User: One aspartate sits in a loop of 3-oxoacyl-[acyl-carrier-protein] reductase, just before a greasy strand. How does this nanobody meet it?

Target: MTQPADIERVIDGAATSFGGIDILINNVGGSRGGQTWDTSDDDWNLALDLNLFAAIRASRQAIPIMHQRGGGRIINISSIYGREAGGPMTYNVVKAGMNSWSKSLAKQLAPDGILVNVVAPGSILFPGGSWERRQQDNPEFIANFVRTEMPLGRFGHPEEVAAMVVFLASQRGSLMTGACINVDGCQSRSNI

Starting nanobody: QVQLQESGGGLVQPGGSLRLSCAASGFTFSSYNMGWFRQAPGKEREFVAASISLFGITNYADSVKGRFTISTDNAKNTVYLQMNSLNSGDTAVYYCAATPPNIILSGSSGFVLYWGQGTQVTVSS

Computed backbone of the complex, before any changes:
């Protein structure tokens, strides 16, 4: 019993074949406090565990399987705030750590045909996300934020991040490893 | 207890169509990525298609791209495989599969946490 609406939810833009390549996407964690110099060790450990170590553990499990298959893709979702200040201090450290770890891993795994890349989104608006809630709670503040911080005049959307993930995972991304790619509409002020 | 039950297999003529279903119990789709593998007699189980909840991504083996479509009905905890333009190379037992949400089903059966029992698809003239 298939309803027409259920059939229409098939996402045709994501029908790209990956050619049997195993793909791990580390899109884990969220902010867990830690905005100030006096952030506790417990809050630090929680932020590290939920974001950085979760990705490290998942990768450690996936890599032997990718070795057996002769290749793979690891794509780590970081942030523009891994390269510059913004948001909570613990978030900056975790995402900077993710960037650094990803580069080292990419160099180690390249001979095995396992490519490791980072996607660094800017501010993304999605249902149930923090920007949606802030927009509902304080629309004037958010309008000013967009005007001053977002050169394209809008938030990014999840599908715009997904497009880069799909590209990096595909055979078209075969020379890309160790990269950290902003998907942020030029929100970042960093030249790197 | 996680269980995956396939249905919709059968005999079909070349060029025909079938729609496979896999009903899941004991978990919700948001906790896993769902996909399909197939195994022809005397061959290794091979990847067919995956529906990845992250970013709404789907993934297909090259041999089926453009002919097969994977879809989900989250209200029914069911994943589907619409198979069009079938040929004799598609004859196999088709297995439903589940992996952790951060693993894209693309080639390796080693990532699969749960398998269905399989449903036979036979394409014969």
């Amino acid at each position: 019993m298939t309803q027409p609406a259920d059939i229409e939810r098939v996402i045709d833009g994501a029908a790209t074949s990956f050619g049997g390549i195993d793909i791990l996407i580390n899109n884990v964690g969220g902010s867990r406090g830690g905005q100030t110099w006096d952030t506790s060790d417990d809050d630090w450990n929680l932020a590290l565990d939920l974001n950085l170590f979760a990705a490290i553990r998942a990768s450690r499990q996936a890599i032997p399987i990718m070795h057996q298959r002769g290749g793979g893709r690891i794509i780590n979702i970081s942030s523009i705030y891994g390269r510059e200040a913004g948001g909570p201090m613990t978030y900056n450290v975790v995402k900077a750590g993710m960037n650094s770890w990803s580069k080292s891993l990419a160099k180690q795994l390249a001979p095995d045909g396992i490519l490791v890349n980072v996607v660094a989104p800017g501010s993304i608006l999605f249902p149930g996300g923090s920007w949606e809630r802030r927009q509902q709670d304080n629309p004037e503040f958010i309008a000013n934020f967009v005007r001053t911080e977002m050169p394209l005049g809008r938030f990014g959307h999840p599908e715009e991040v997904a497009a880069m993930v799909v590209f990096l995972a595909s055979q078209r991304g075969s020379l890309m490893t160790g990269a950290c790619i902003n998907v942020d509409g030029c929100q970042s002020r960093s030249n790197i | 207890q996680v269980q995956l039950q396939e249905s919709g297999g059968g005999l079909v003529q070349p060029g025909g169509s079938l729609r496979l279903s896999c009903a899941a119990s004991g978990f919700t789709f948001s906790s896993y990525n769902m996909g399909w593998f197939r195994q022809a007699p005397g061959k290794e189980r091979e990847f067919v298609a995956a529906s990845i909840s992250l970013f709404g991504i789907t993934n297909y083996a090259d041999s089926v791209k453009g002919r097969f479509t994977i879809s989900t009905d989250n209200a029914k905890n069911t994943v589907y495989l619409q198979m069009n333009s079938l040929n004799s190379g598609d004859t196999a037992v088709y297995y439903c599969a589940a992996t952790p949400p951060n693993i894209i089903l693309s080639g390796s059966s080693g990532f699969v946490l749960y398998w269905g029992q399989g449903t036979q698809v036979t394409v014969s003239s």

Model: Numbering runs sequentially along each chain, with no antibody scheme. That aspartate, the target's D22, takes hydrogen bonds from the binder's CDR3, which also pairs backbone to backbone with the target's strand at I23 and I25. CDR2 covers the target's F18 and nearby hydrophobic residues. Nothing here is measured: all structures and effects on binding are a model's predictions.

User: The first design has two CDR3 replacements, N102→F and S108→Q. The binder's N102 touches the target's L24 and pairs with the I25 backbone, while the S108 backbone bonds to D22. Is this variant a weaker or stronger partner?

Model: Weaker, by the prediction, so the start remains the incumbent. No reliable pose emerges. Bulkier side chains may crowd the backbone bonds, but either replacement could be responsible.

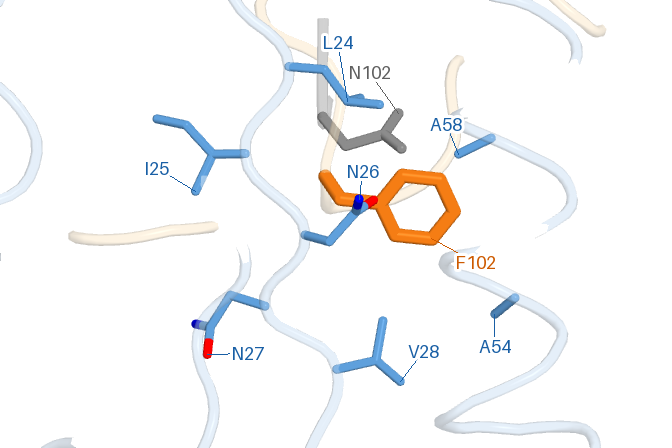
N102→F near target L24, I25 and N27, with the old side chain gray, the new one orange and target residues blue. Only one of the repeated predictions is pictured each time, with dashes for its possible hydrogen bonds; the text counts only contacts that most of the models share.

User: I103 rests against the target's L24, and S106 hydrogen-bonds to I21 and D22. Could I103→T with S106→R cost the binder some grip?

Model: Yes, the predicted grip loosens, and the model cannot place the binder with confidence. Threonine offers leucine less hydrophobic surface, and arginine may be too long here despite the aspartate's opposite charge.

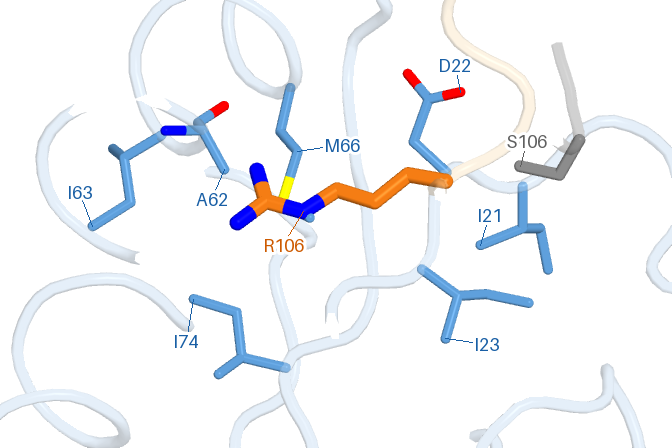
S106→R, laid onto the earlier design's pose, near target I21, D22 and I23.

User: Would S106→G alone hurt, given those bonds from serine to the target's I21 and D22?

Model: No, it should improve binding greatly, and this design becomes the incumbent. G106 bonds to D22 through its backbone. The binder's F111 gains the target's M66, while L54 loses N27 and K65 loses T16. Glycine's small size and flexibility probably let the loop settle more comfortably.

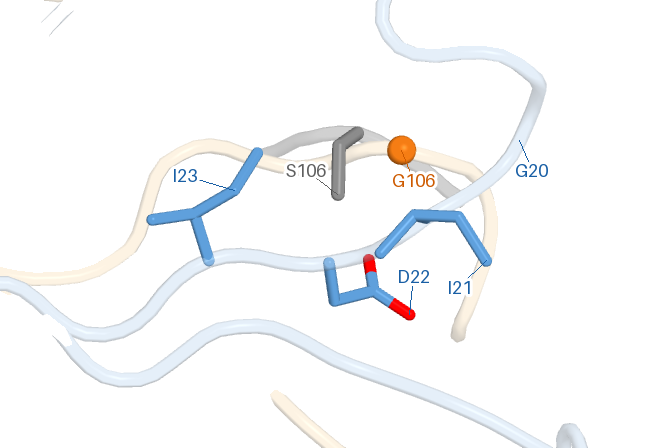
S106→G beside target G20, I21, D22 and I23.

User: L54 in CDR2 now has no steady contact, and I103 still touches the target's L24. Following L54→I and I103→L, how does the binder compare with the incumbent?

Model: It is predicted to bind far worse. I54 grazes the target's N27 and L103 keeps L24, but the pose shifts. The binder's F55 gains I77 and K65 gains S17, while F111 loses M66. Branching seems to matter at one position or both, even with size unchanged.

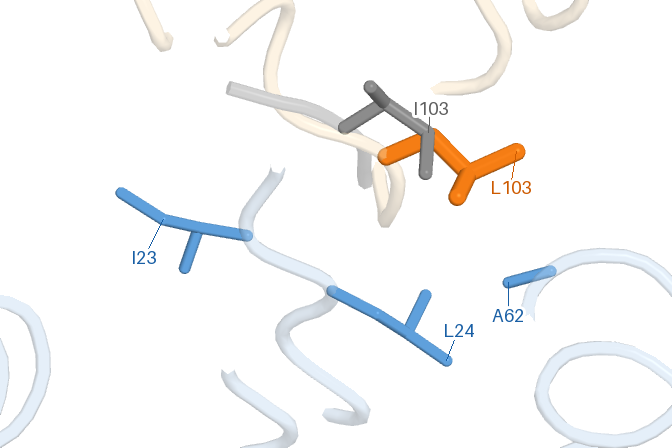
I103→L near target I23, L24 and A62.

User: F55 lies against the target's I25, A162 and V165, and S108 bonds to D22 and touches R69. Is the F55→V, S108→R variant weaker or stronger?

Model: Much weaker, the model suggests, with no dependable pose. Valine would cover less of that hydrophobic patch, and arginine would put positive charge beside the target's R69. Either could contribute.

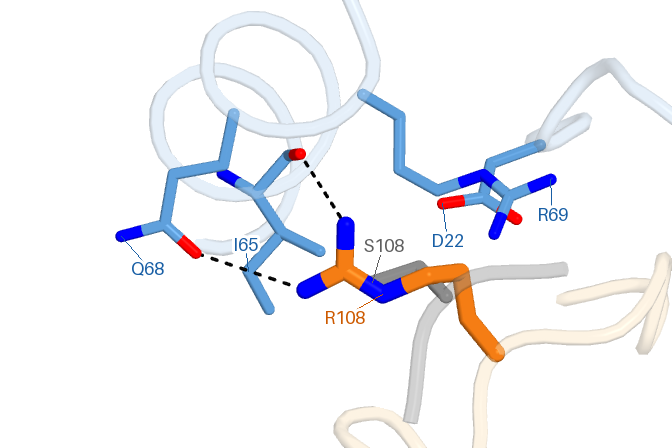
S108→R near target D22, I65, Q68 and R69.

User: In CDR3, L105 only brushes the target's D22, whereas F111 contacts D22, A62, I65 and M66. Could L105→Y with F111→W cost some grip?

Model: Yes, the computed grip loosens sharply, and the binder's placement is uncertain. Tryptophan may overfill the space against the target's helix, though the tyrosine could also be at fault.

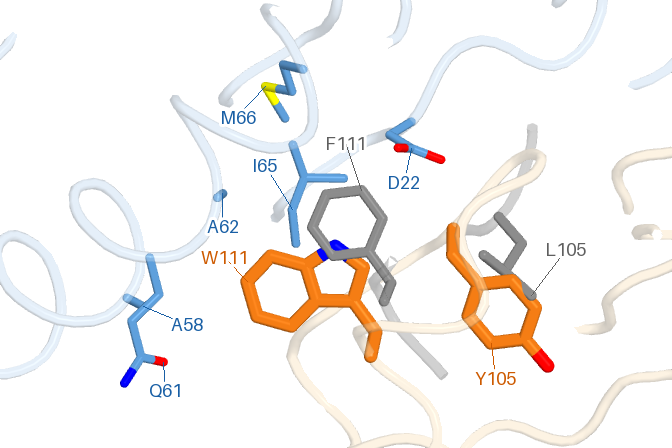
F111→W and L105→Y near target D22, A62, I65 and M66.

User: P100 in CDR3 makes no lasting contact with the target. Would P100→D hurt?

Model: Yes, it is expected to weaken binding greatly. D100 makes no lasting contact either, but the pose moves. The binder's N102 trades the target's L24 for I25, S108 gains a hydrogen bond to D22, and F111 loses M66. Proline's rigidity may hold the loop in shape.

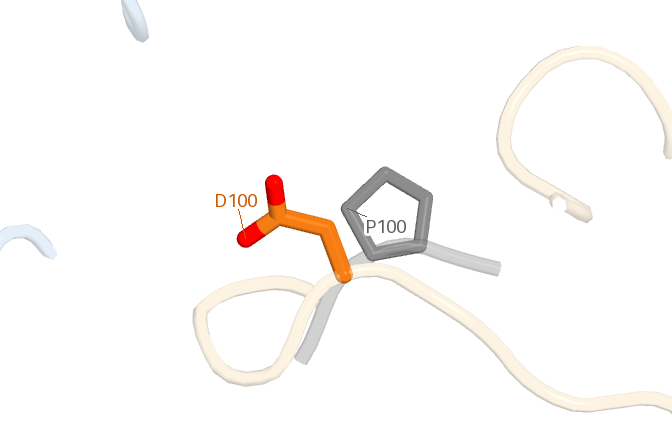
P100→D, with no target residue close enough to draw.

User: I52 in CDR2 also stays clear of the target. Following I52→V, how does the binder compare?

Model: It binds comparably in the model, so the incumbent stays. Valine also stays clear, and losing a little bulk there seems harmless.

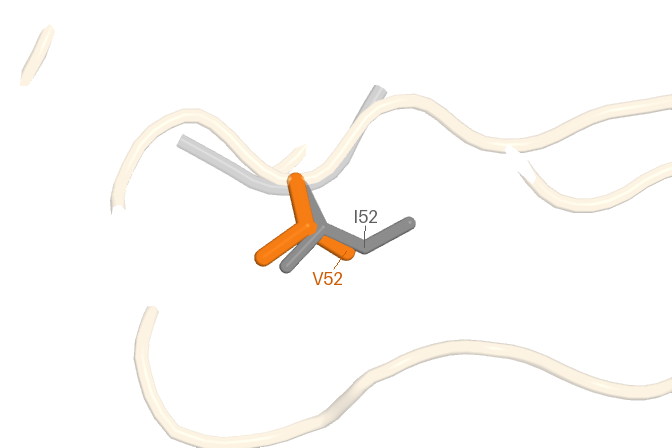
I52→V, with no target residue in drawing range.

User: Neither S53 nor T58 in CDR2 holds a steady contact. Is the S53→R, T58→A variant a weaker or stronger partner?

Model: Stronger, the prediction says, and both replacements join the incumbent. Neither new residue holds a steady contact, so the interface does not explain the gain, and the credit cannot be divided.

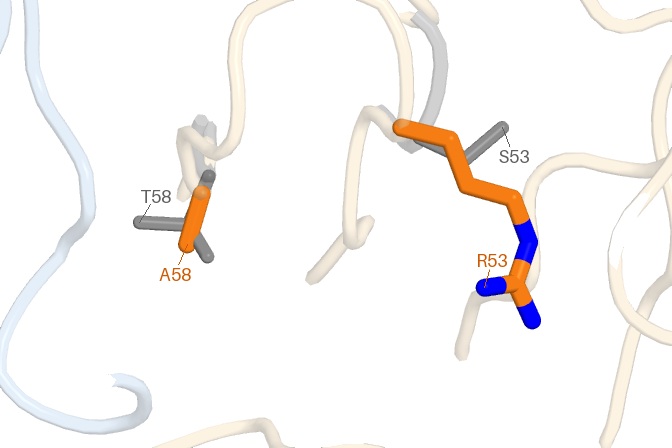
T58→A and S53→R, with no target residue near enough to show.

User: Could I52→V together with P101→I in CDR3 cost some grip? Both old residues lack regular contact with the target.

Model: No, the modelled grip tightens, and both are carried forward. The new residues also lack regular contact, but the pose shifts and the binder's I57 gains the target's T16. Since I52→V alone was neutral, P101→I may be reshaping the loop, although that comparison used an earlier incumbent.

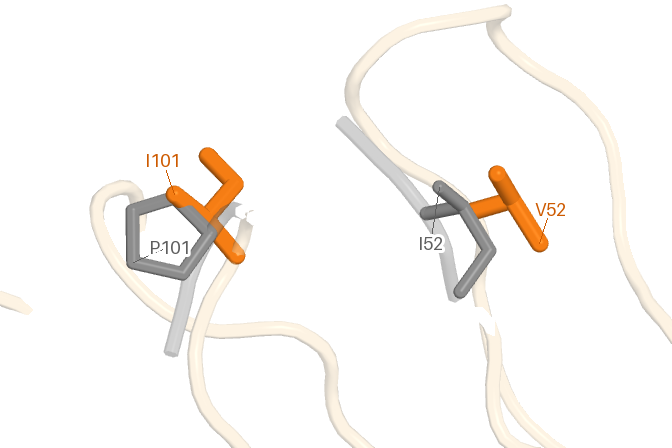
P101→I and I52→V, with no target residue close enough to appear.

User: G110 in CDR3 just grazes the target's I65. Would G110→S hurt?

Model: Yes, it should weaken binding. Serine sits more fully against I65, but the binder's F111 loses the target's M66. The added side chain may nudge its aromatic neighbor out of place.

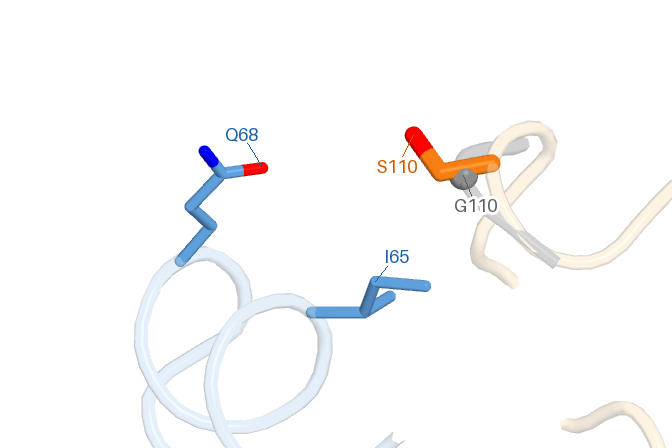
G110→S near target I65 and Q68.

User: G56 in CDR2 lightly touches the target's I11. Following G56→V, how does the binder compare with the incumbent?

Model: Its predicted binding is worse. Valine finds no steady partner, the pose changes, and the binder's I57 loses the target's T16. This turn may need a backbone shape that comes easily only to glycine.

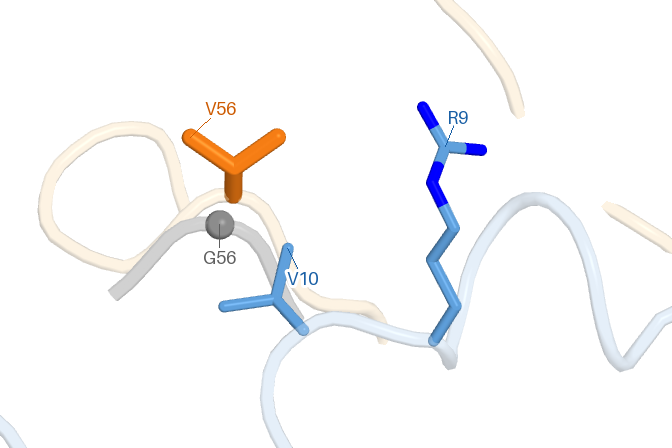
G56→V near target R9 and V10.

User: With G56 brushing the target's I11 and the G106 backbone bonded to D22, is the G56→K, G106→N variant weaker or stronger?

Model: Far weaker, as computed. K56 still brushes I11, while N106 touches the target's G20 and bonds through its backbone to D22 and R69. Yet the pose shifts and the binder's I57 again loses T16. The new contacts apparently cannot make up for changing both glycines.

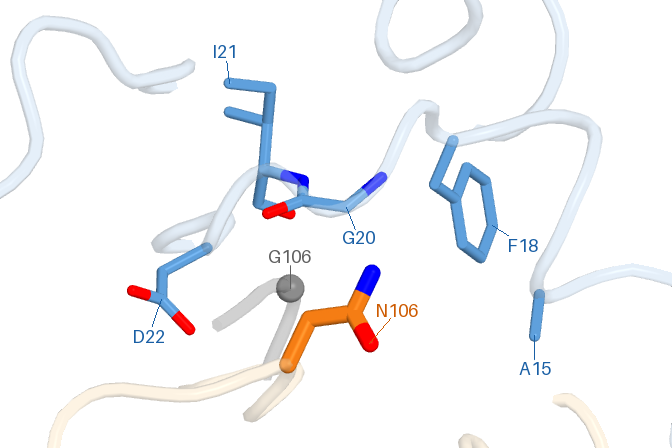
G106→N near target F18, G20, I21 and D22.

User: The G106 and S108 backbones both bond to the target's D22, and S108 touches R69. Could G106→Y with S108→Y cost some grip?

Model: Yes, the predicted grip loosens badly, and no trustworthy pose is found. Two large rings probably cannot fit where the loop wraps the aspartate.

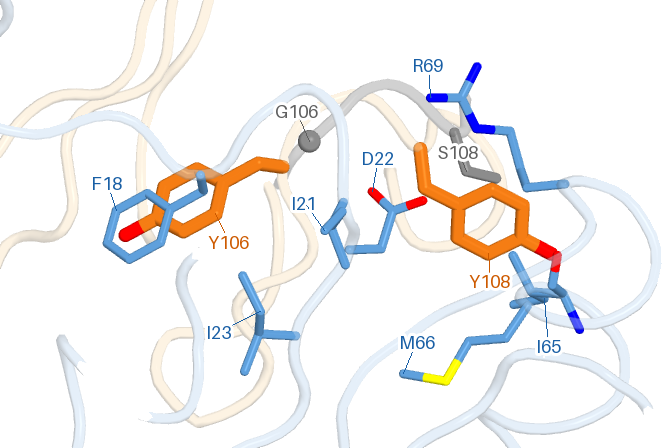
G106→Y and S108→Y, laid onto the earlier design's pose, near target I21, D22, I65 and R69.

User: In the incumbent, L54 contacts the target's I25. I104 pairs with the I23 backbone and nestles against F18, I23 and I25. Would L54→F with I104→L hurt?

Model: Yes, binding is expected to fall steeply. F54 keeps I25 and adds N27. L104 keeps the backbone bond, F18 and I23 but loses I25, and the binder's I57 leaves T16 and F18. Isoleucine may suit this strand pairing better, or the new ring may displace CDR2.

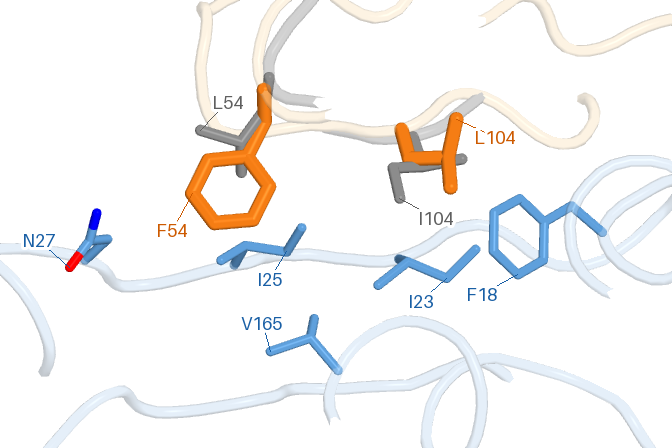
I104→L and L54→F near target F18, I23, I25 and N27.

User: I103 leans on the target's L24, and G106 bonds to D22. Following I103→V and G106→A, how does the binder compare?

Model: It binds far worse in the model. V103 only skims the target's I23 and L24, while A106 keeps the D22 bond and presses against G20 and I21. Valine may be too short, alanine may crowd the loop, or both.

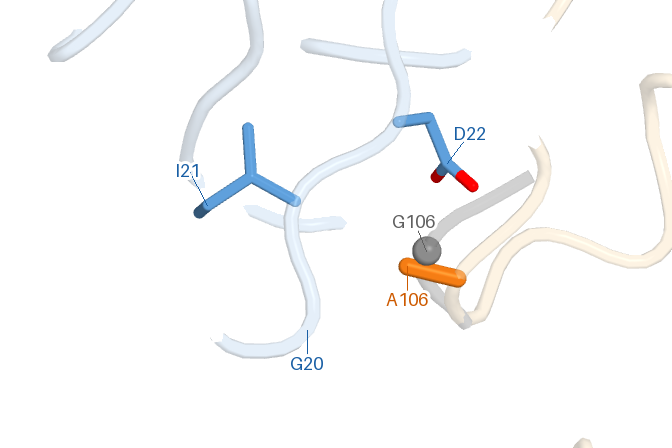
G106→A beside target G20, I21 and D22.

User: F55 covers the target's I25, A162, V165 and V166, and I57 touches T16 and F18. Is the F55→Y, I57→K variant weaker or stronger?

Model: Weaker, the model indicates. Y55 keeps only V166, and K57 merely grazes the target's A15. A hydroxyl and a charge probably suit this largely hydrophobic surface poorly, though their effects are not separated.

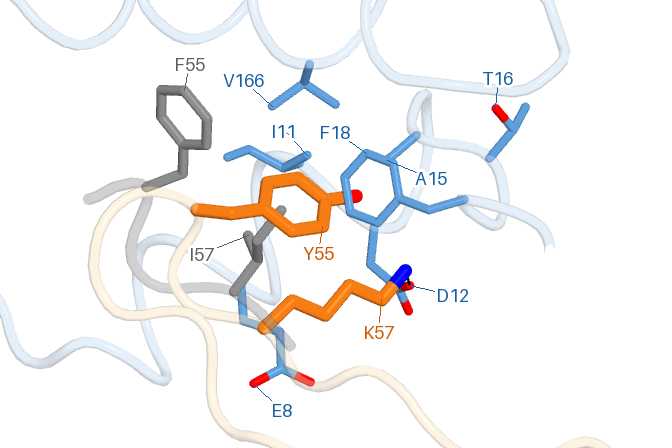
F55→Y and I57→K near target A15, T16, F18 and V166.

User: Which design is best overall?

Model: The incumbent carrying I52→V, S53→R, T58→A, P101→I and S106→G. It is predicted to bind far better than the start, with a confidently modelled interface. In its final pose, A58 touches the target's I11, and framework residues Y60 and K65 hydrogen-bond to the I11 backbone and S17, respectively.

Final nanobody: QVQLQESGGGLVQPGGSLRLSCAASGFTFSSYNMGWFRQAPGKEREFVAASVRLFGIANYADSVKGRFTISTDNAKNTVYLQMNSLNSGDTAVYYCAATPINIILGGSSGFVLYWGQGTQVTVSS

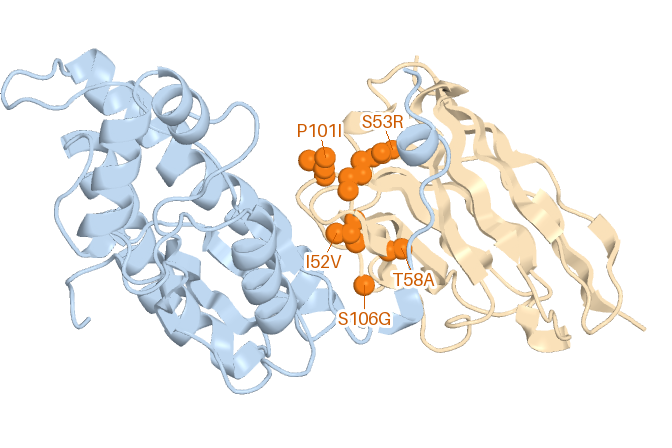
The final complex, with the target pale blue, the binder pale orange and side chains that differ from the start as orange spheres.

User: What does this target want from a binder?

Model: The predictions favor a compact CDR3 turn, G106, G107 and S108, offering backbone hydrogen bonds to the target's D22. Glycine at 106 is the clearest single gain. The binder's N102 and I104 pair with the target's strand, and the isoleucines at 103 and 104 cover its hydrophobic side chains. Phenylalanine appears to suit both 111, against the target's A62, I65 and M66, and 55, against I25, A162, V165 and V166. Aliphatic L54 and I57 meet the target's I25 and F18.

Away from the closest contacts, the model favors keeping the binder's P100, G56 and G110, and accepts the pairs R53 with A58 and V52 with I101. It disfavors bulk around D22, polar groups on the hydrophobic patches and even conservative swaps along the paired strand, though these warnings come from paired replacements. An added contact does not by itself mean better predicted binding.